# Design review of a nanobody against a Pseudomonadota site-specific integrase

Target, the integrase or possibly one domain of it: MRSQRPNELGKSIERFFREYLPTLRGTSRHTIRNYRDALVLFLRFTSSQTAKAIEDLDLVDFTAKQVQDFLAFLEAERHNGVATRNARLAALHTFSRFLATEQPAYLAELQRVLVPTFLGT

Starting nanobody: QVQLQESGGGLVQPGGSLRLSCAASGTNVRYTRMGWYRQAPGKERELVASIGLRDRIKYAESVEGRFTISRDNVKNTLYLQMNSLKPEDTAMYYCRDIFYDSWGQGTQVTVSS

Backbone model:
């Protein structure tokens, strides 16, 4: 059984791509497409790991641990160059900053998403 | 691309045990979510067990307590230890990389009464 109604994560993704990036930030179509692709890939990864359908993912699934696991997955699977990996991390960071303005209850977890892994991994 | 090769199936008496193996290439079993599925004749494929990052495991209710999924990250191999086998466990067993939606060719398990 599956719910069709939007959740908080889905609402935030819609606002991010429909309003925040194109209207408030003036982000180019190319960058918006890259950010959409990155978020879709992250959601597919998270769905496979949590056994939740993509439409059932919510803010609790968007964690620093899950982002770190996603980056390790990308590095291990070797279907991305360094520039592509960094672009996907940039997309997640930008979305996390946007979420932090809308969801103050999740601020601490979202700030942990923004801490880069300086020593690699 | 992802290639998966199952082995370890066979004929076993009720109450017996088997260990299935799935050798993987083109993916890292450590970082993806891997699963075992089974299909009895005339029925749909069903999930038996899956394992993801940080050893997050899910079992079908029908096998919980009897089957154990595991992996060897060095050999890049997925395992299914099947204990207390029943005739209803008779099926073709398939290994799957859930993220890439890639399947092996399967290995037959037959539990004869």
């Amino acid at each position: 059984m599956r719910s069709q109604r939007p959740n908080e994560l889905g609402k935030s993704i819609e606002r991010f791509f429909r309003e925040y990036l194109p209207t408030l930030r003036g982000t180019s179509r190319h960058t918006i497409r890259n950010y959409r692709d990155a978020l879709v890939l992250f959601l597919r990864f998270t769905s496979s790991q949590t056994a939740k359908a993509i439409e059932d993912l919510d803010l609790v699934d968007f964690t620093a641990k899950q982002v770190q696991d996603f980056l390790a997955f990308l590095e291990a699977e070797r279907h991305n160059g360094v520039a592509t990996r960094n672009a996907r991390l940039a997309a997640l960071h930008t979305f996390s900053r946007f979420l932090a303005t809308e969801q103050p209850a999740y601020l601490a977890e979202l700030q942990r998403v923004l801490v880069p892994t300086f020593l690699g991994t | 691309q992802v290639q998966l090769q199952e082995s370890g199936g066979g004929l076993v008496q009720p109450g017996g045990s088997l260990r299935l193996s799935c050798a993987a290439s083109g993916t890292n079993v450590r970082y993806t979510r891997m699963g075992w599925y089974r299909q009895a004749p005339g029925k749909e494929r069903e999930l038996v067990a899956s394992i993801g990052l940080r050893d997050r495991i899910k079992y079908a209710e029908s096998v919980e307590g009897r089957f154990t999924i595991s992996r060897d990250n060095v050999k890049n191999t997925l395992y299914l230890q099947m204990n207390s086998l029943k005739p209803e466990d008779t099926a073709m067993y398939y290994c799957r990389d859930i993220f890439y939606d890639s399947w092996g060719q399967g290995t037959q398990v037959t539990v004869s009464s």

The site was a mostly helical surface formed by two stretches of the target, L41 to A51 and K65 to E77. It mixed nonpolar residues such as L41, F45 and F73 with polar ones such as S48, Q49 and D69. The starting nanobody met it with all three CDR loops. Numbering runs sequentially along each chain and follows no antibody scheme.

All structures and binding outcomes described here were computed, and none was measured. Each mutant was built on and compared with the current lead, initially the starting nanobody.

1. Y31L replaced a CDR1 tyrosine that lay against target A72, F73 and A76 and made a backbone hydrogen bond to target Q49. The calculation disfavored it. The mutant could not be placed reliably on the target, so its contacts were unknown; a branched leucine may have fitted this patch less well than a flat ring.

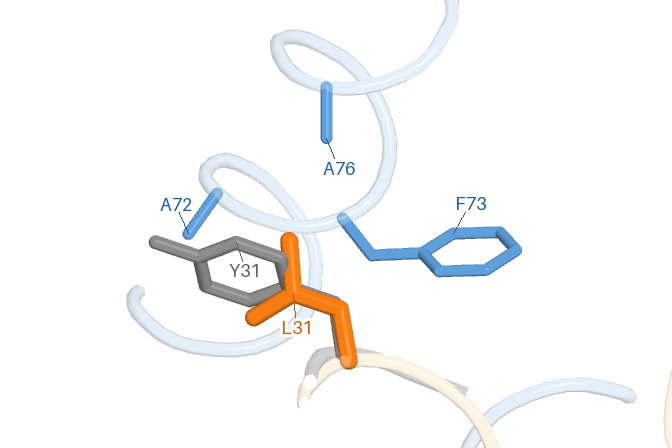
Y31L near target A72, F73 and A76, with the old side chain in gray, the new one in orange and target residues in blue. Throughout, dashed lines are the polar contacts of just the one model drawn; the text follows the consensus of the predictions, so the two can differ.

2. Y31A cut the same tyrosine, which covered target A72, F73 and A76, back to a methyl group. The modelled interaction got weaker. No dependable pose emerged, and alanine was probably too short to span the patch.

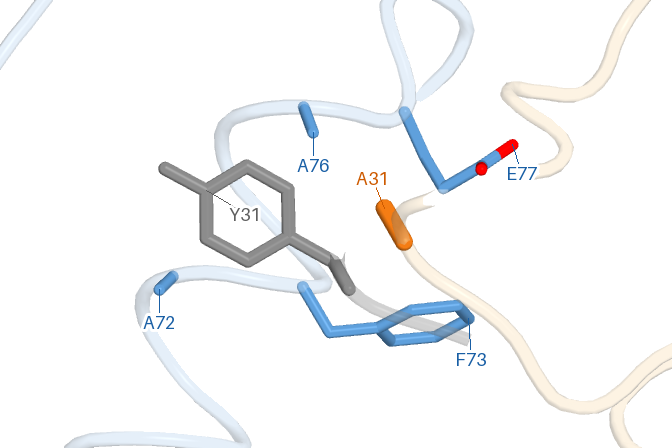
Y31A with target A72, F73, A76 and E77.

3. F99Y added a hydroxyl to the CDR3 phenylalanine nestled among target L41, R44, F45, S48 and F73. This was predicted to be damaging. The binding geometry was uncertain, but a hydroxyl could have been costly to accommodate in largely nonpolar surroundings.

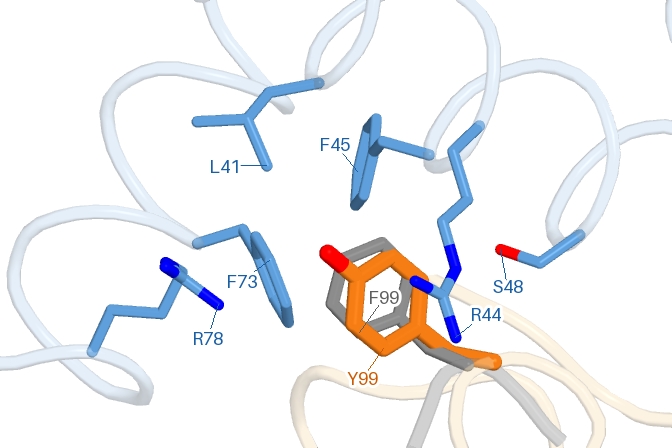
F99Y among target L41, R44, F45, S48 and F73.

4. N28G removed a CDR1 side chain that touched target A76, at a position whose backbone hydrogen-bonded to target E77. The mutant was disfavored by the calculation. Its contacts could not be assigned; lost packing or a looser loop may have been responsible.

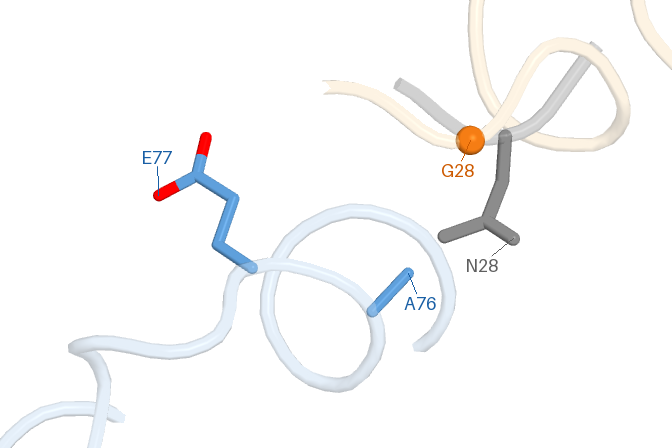
N28G beside target A76 and E77.

5. F99L put an aliphatic side chain in place of the ring that contacted target L41, R44, F45, S48 and F73. The modelled interaction weakened. There was no trustworthy pose, though the result suggested that hydrophobicity alone could not substitute for the ring's size and shape.

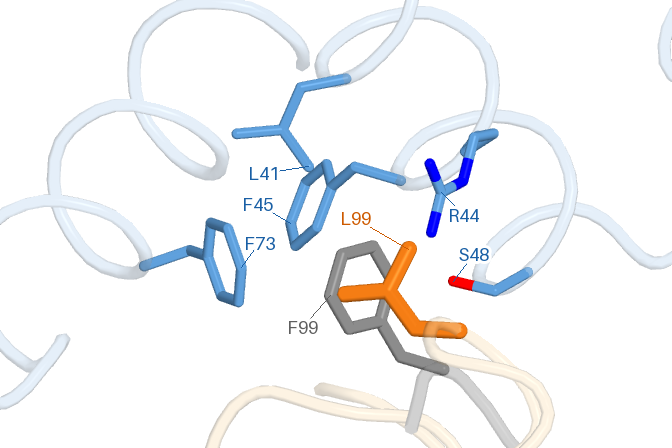
F99L with target L41, R44, F45, S48 and F73.

6. T27R placed a long, positive side chain at a CDR1 position that only grazed target E77. It was predicted to be damaging. The model did not settle on a pose, leaving the cause unclear; a nearby glutamate was evidently not enough to make arginine useful.

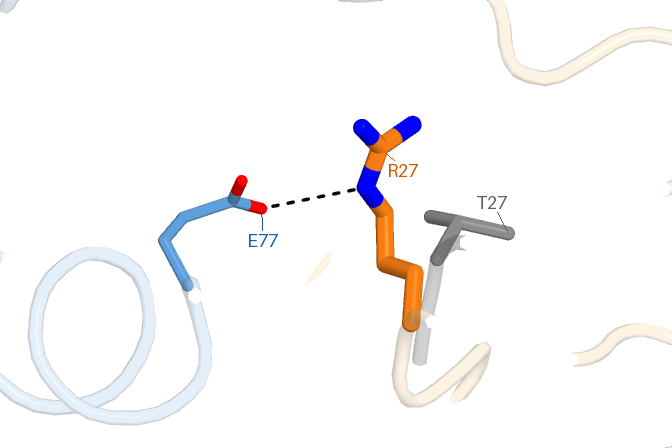
T27R near target E77.

7. Y100G stripped the side chain from a CDR3 tyrosine that rested on target F73 and E77 and hydrogen-bonded to the latter. The calculation disfavored the replacement. Placement was unreliable, but glycine presumably gave up those contacts while making the loop more flexible.

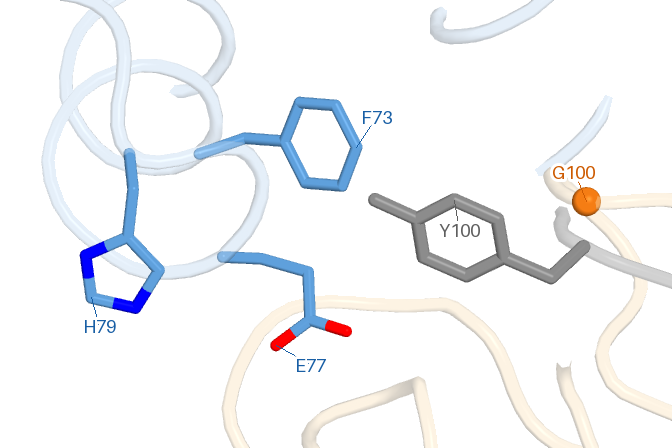
Y100G with target F73, E77 and H79.

8. Y100A left a methyl group where that tyrosine had met target F73 and E77. The modelled interaction got weaker here too, with no well-defined pose. Because alanine restrains the backbone more than glycine does, the missing phenol group was a likelier shared cause than flexibility.

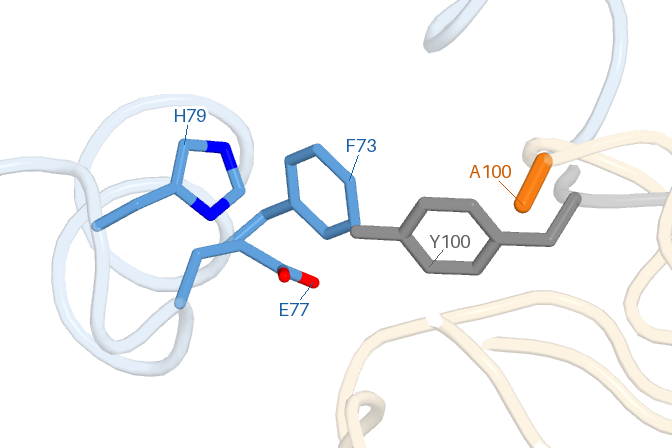
Y100A with target F73, E77 and H79.

9. F99H introduced a smaller, polar ring among target L41, R44, F45, S48 and F73. It was predicted to be damaging, and its contacts remained uncertain. Taken with the tyrosine and leucine mutants, this suggested a preference for a side chain both aromatic and nonpolar.

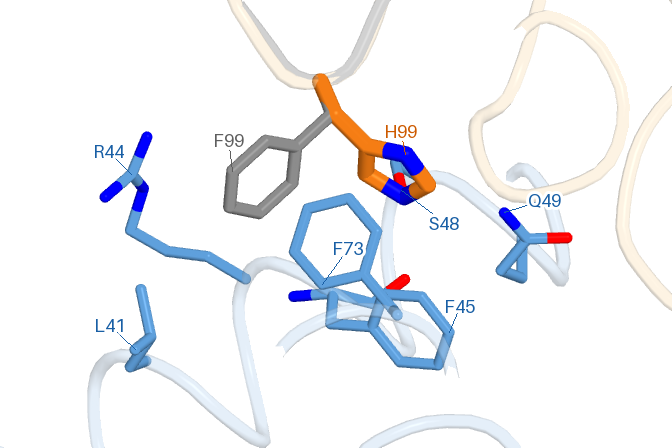
F99H laid onto the earlier design's pose, with target L41, R44, F45, S48, Q49 and F73.

10. N28Y installed a large ring in place of the asparagine next to target A76 and E77. The calculation disfavored it and gave no clear binding geometry. Since glycine had also lost ground, the loop may have depended on asparagine's intermediate size or backbone preferences.

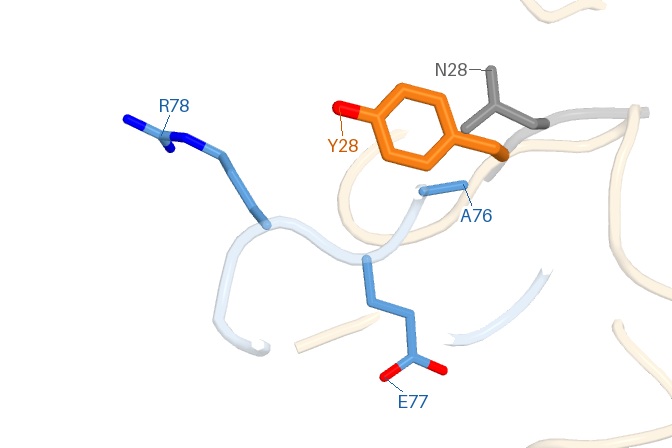
N28Y beside target A76, E77 and R78.

11. Y31H offered target A72, F73 and A76 an imidazole in place of the tyrosine ring. The result was a weaker modelled interaction, without a reliable pose. Histidine was perhaps too small or too polar for this patch.

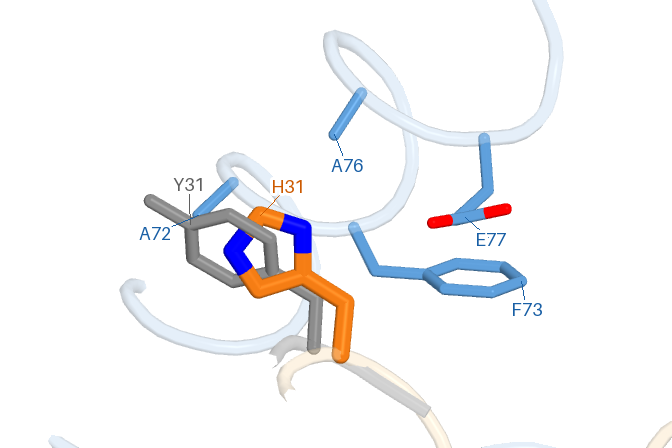
Y31H with target A72, F73, A76 and E77.

12. G52A added a methyl group to a CDR2 glycine that scarcely reached target Q49. The calculation strongly favored it, and it became the current lead. A52 now packed against target Q49, binder R33 gained a hydrogen bond to the backbone of target S48, and binder R56 met target T50. Packing was lost between binder R33 and target Q49, and between binder L53 and target F45. The methyl probably filled a small gap and may have steadied the loop.

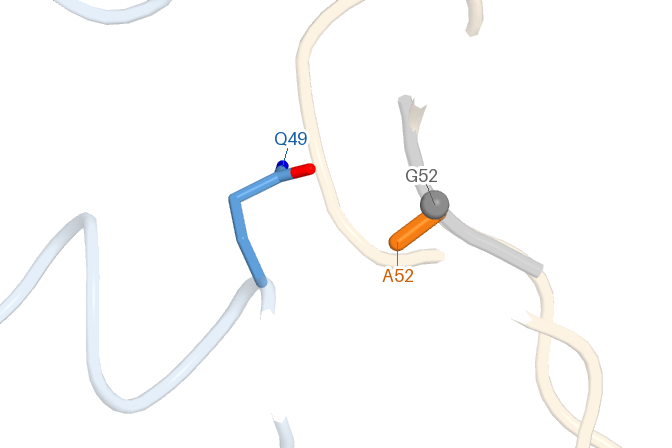
G52A beside target Q49.

13. Y31G, made on the G52A lead, removed the ring that still covered target A72, F73 and A76. The modelled interaction got much weaker. No pose could be trusted, as with every other replacement here, which pointed to tyrosine as an anchor.

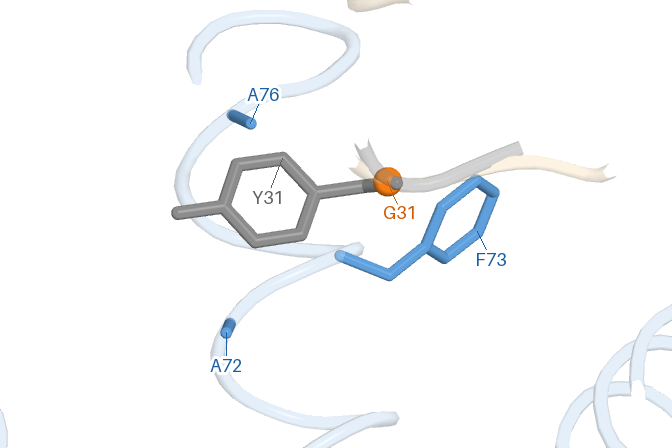
Y31G with target A72, F73 and A76.

14. R56K exchanged the CDR2 arginine resting on target T50 for another positive residue. This was predicted to be damaging. Lysine made no persistent target contact, and binder L53 lost its packing on target Q49, although binder R33 reached target A51. Arginine's length and broad guanidinium group seemed to matter beyond its charge.

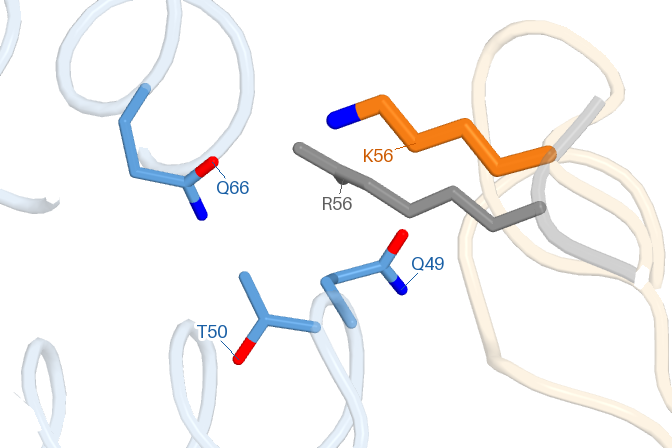
R56K with target Q49, T50 and Q66.

15. R33T shortened the CDR1 arginine that leaned on target S48 and hydrogen-bonded to the backbone of target S48 and Q49. The mutant was strongly disfavored by the calculation. Threonine still hydrogen-bonded to both residues, and binder I98 gained packing on target S48. However, binder N28 lost its packing on target A76, while target Q49 lost the backbone bond from binder Y31 and the packing from binder L53. The shorter residue may have made its bonds at the expense of the surrounding fit.

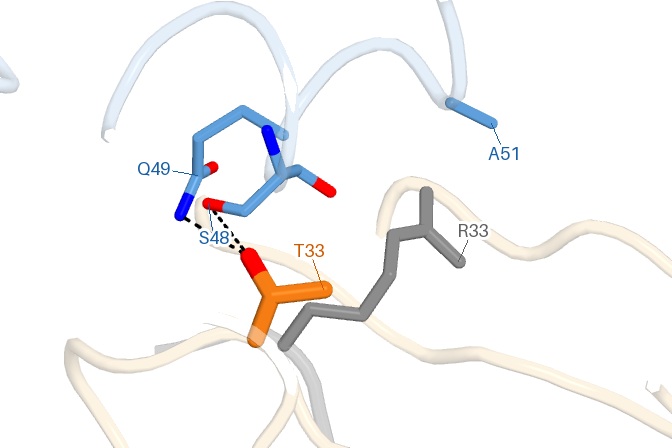
R33T with target S48, Q49 and A51.

16. I98V trimmed one carbon from a CDR3 isoleucine that just brushed target S48. It was predicted to be advantageous, making G52A+I98V the current lead. Valine's own contact stayed marginal, but neighboring F99 gained a backbone hydrogen bond to target R44 while losing its packing on target S48. The benefit was probably indirect, through a small adjustment of CDR3.

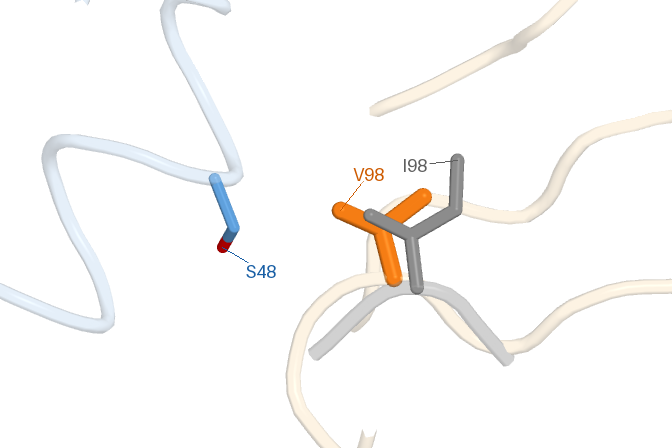
I98V near target S48.

17. R33K substituted lysine for the arginine bonded to the backbone of target S48 and Q49. The modelled interaction became far weaker. Lysine lay against target Q49 but made neither bond. Binder Y31 and A52 lost their contacts with target Q49, and binder F99 traded target L41 for S48. Together with R33T, this implied that arginine's reach and hydrogen-bonding geometry helped align the interface.

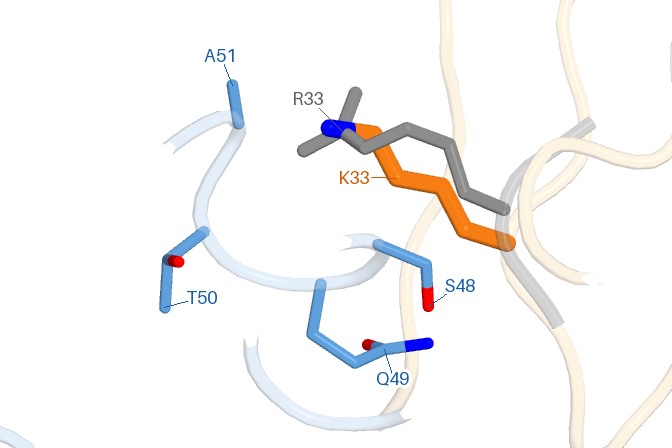
R33K with target S48, Q49, T50 and A51.

18. L53M replaced a CDR2 leucine that touched target Q49 and D69 and made a backbone hydrogen bond to the former. The calculation favored it, and it was carried into the current lead. Methionine kept those contacts and also reached target F45. Binder R56 gained a hydrogen bond to target Q66, and binder F99 regained target S48. The longer, unbranched chain likely fitted better between the two target stretches.

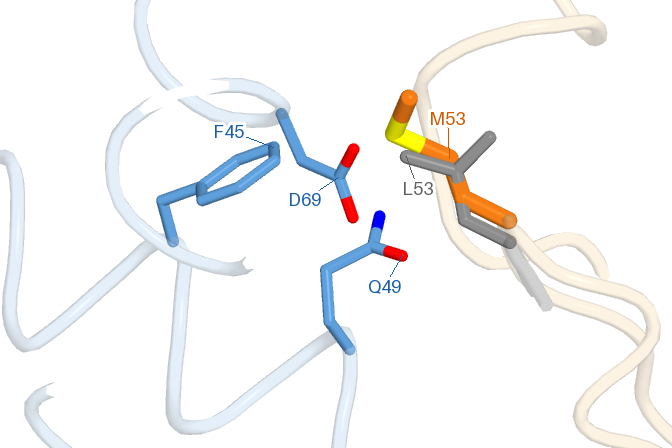
L53M with target F45, Q49 and D69.

19. M34I altered a CDR1 methionine that had no lasting contact with the target. It was predicted to be tolerated, with essentially no change, and was not carried forward. Isoleucine also stayed off the target, which plausibly explained the neutral result.

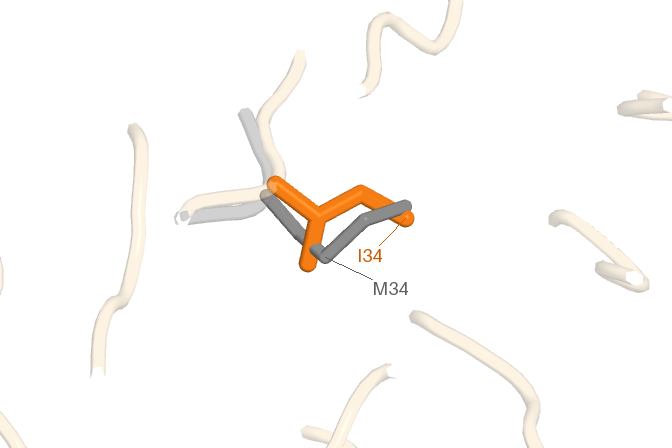
M34I, with no target residue close enough to be drawn.

The best design was G52A+L53M+I98V. The calculation favored it strongly over the starting nanobody, and its interface was predicted with confidence.

Final sequence: QVQLQESGGGLVQPGGSLRLSCAASGTNVRYTRMGWYRQAPGKERELVASIAMRDRIKYAESVEGRFTISRDNVKNTLYLQMNSLKPEDTAMYYCRDVFYDSWGQGTQVTVSS

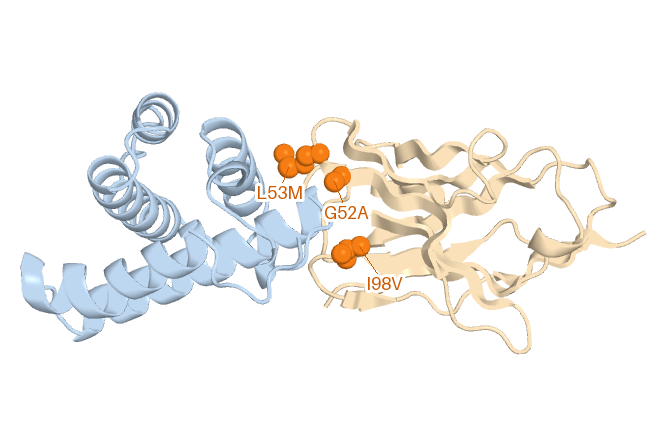
The final complex, with the target in pale blue, the binder in pale orange and the side chains that differ from the start as orange spheres.

On the nonpolar part of the site, the predictions favored three particular aromatic residues in the binder: Y31 over target A72, F73 and A76; F99 among target L41, F45 and F73; and Y100 against target F73, with a hydrogen bond to target E77. Every replacement tried at these positions was disfavored, even one added hydroxyl at position 99, although only glycine and alanine were tested at 100.

Around target S48 and Q49, the predictions favored arginine at binder position 33 for bonding to the target backbone, alanine at 52 for close packing, methionine at 53 for reaching target F45, and the smaller valine at 98. Binder R56 hydrogen-bonded to target Q66. Binder R54 formed a salt bridge with target D69 while lying near the like charge of target K65, but was never varied.

The predictions argued against shrinking the aromatic residues, treating lysine as equivalent to arginine at binder positions 33 and 56, and making the replacements R33T, T27R, N28G or N28Y. What they favored was modest adjustment of nonpolar side chains beside the main contacts, with those aromatics and arginines left in place.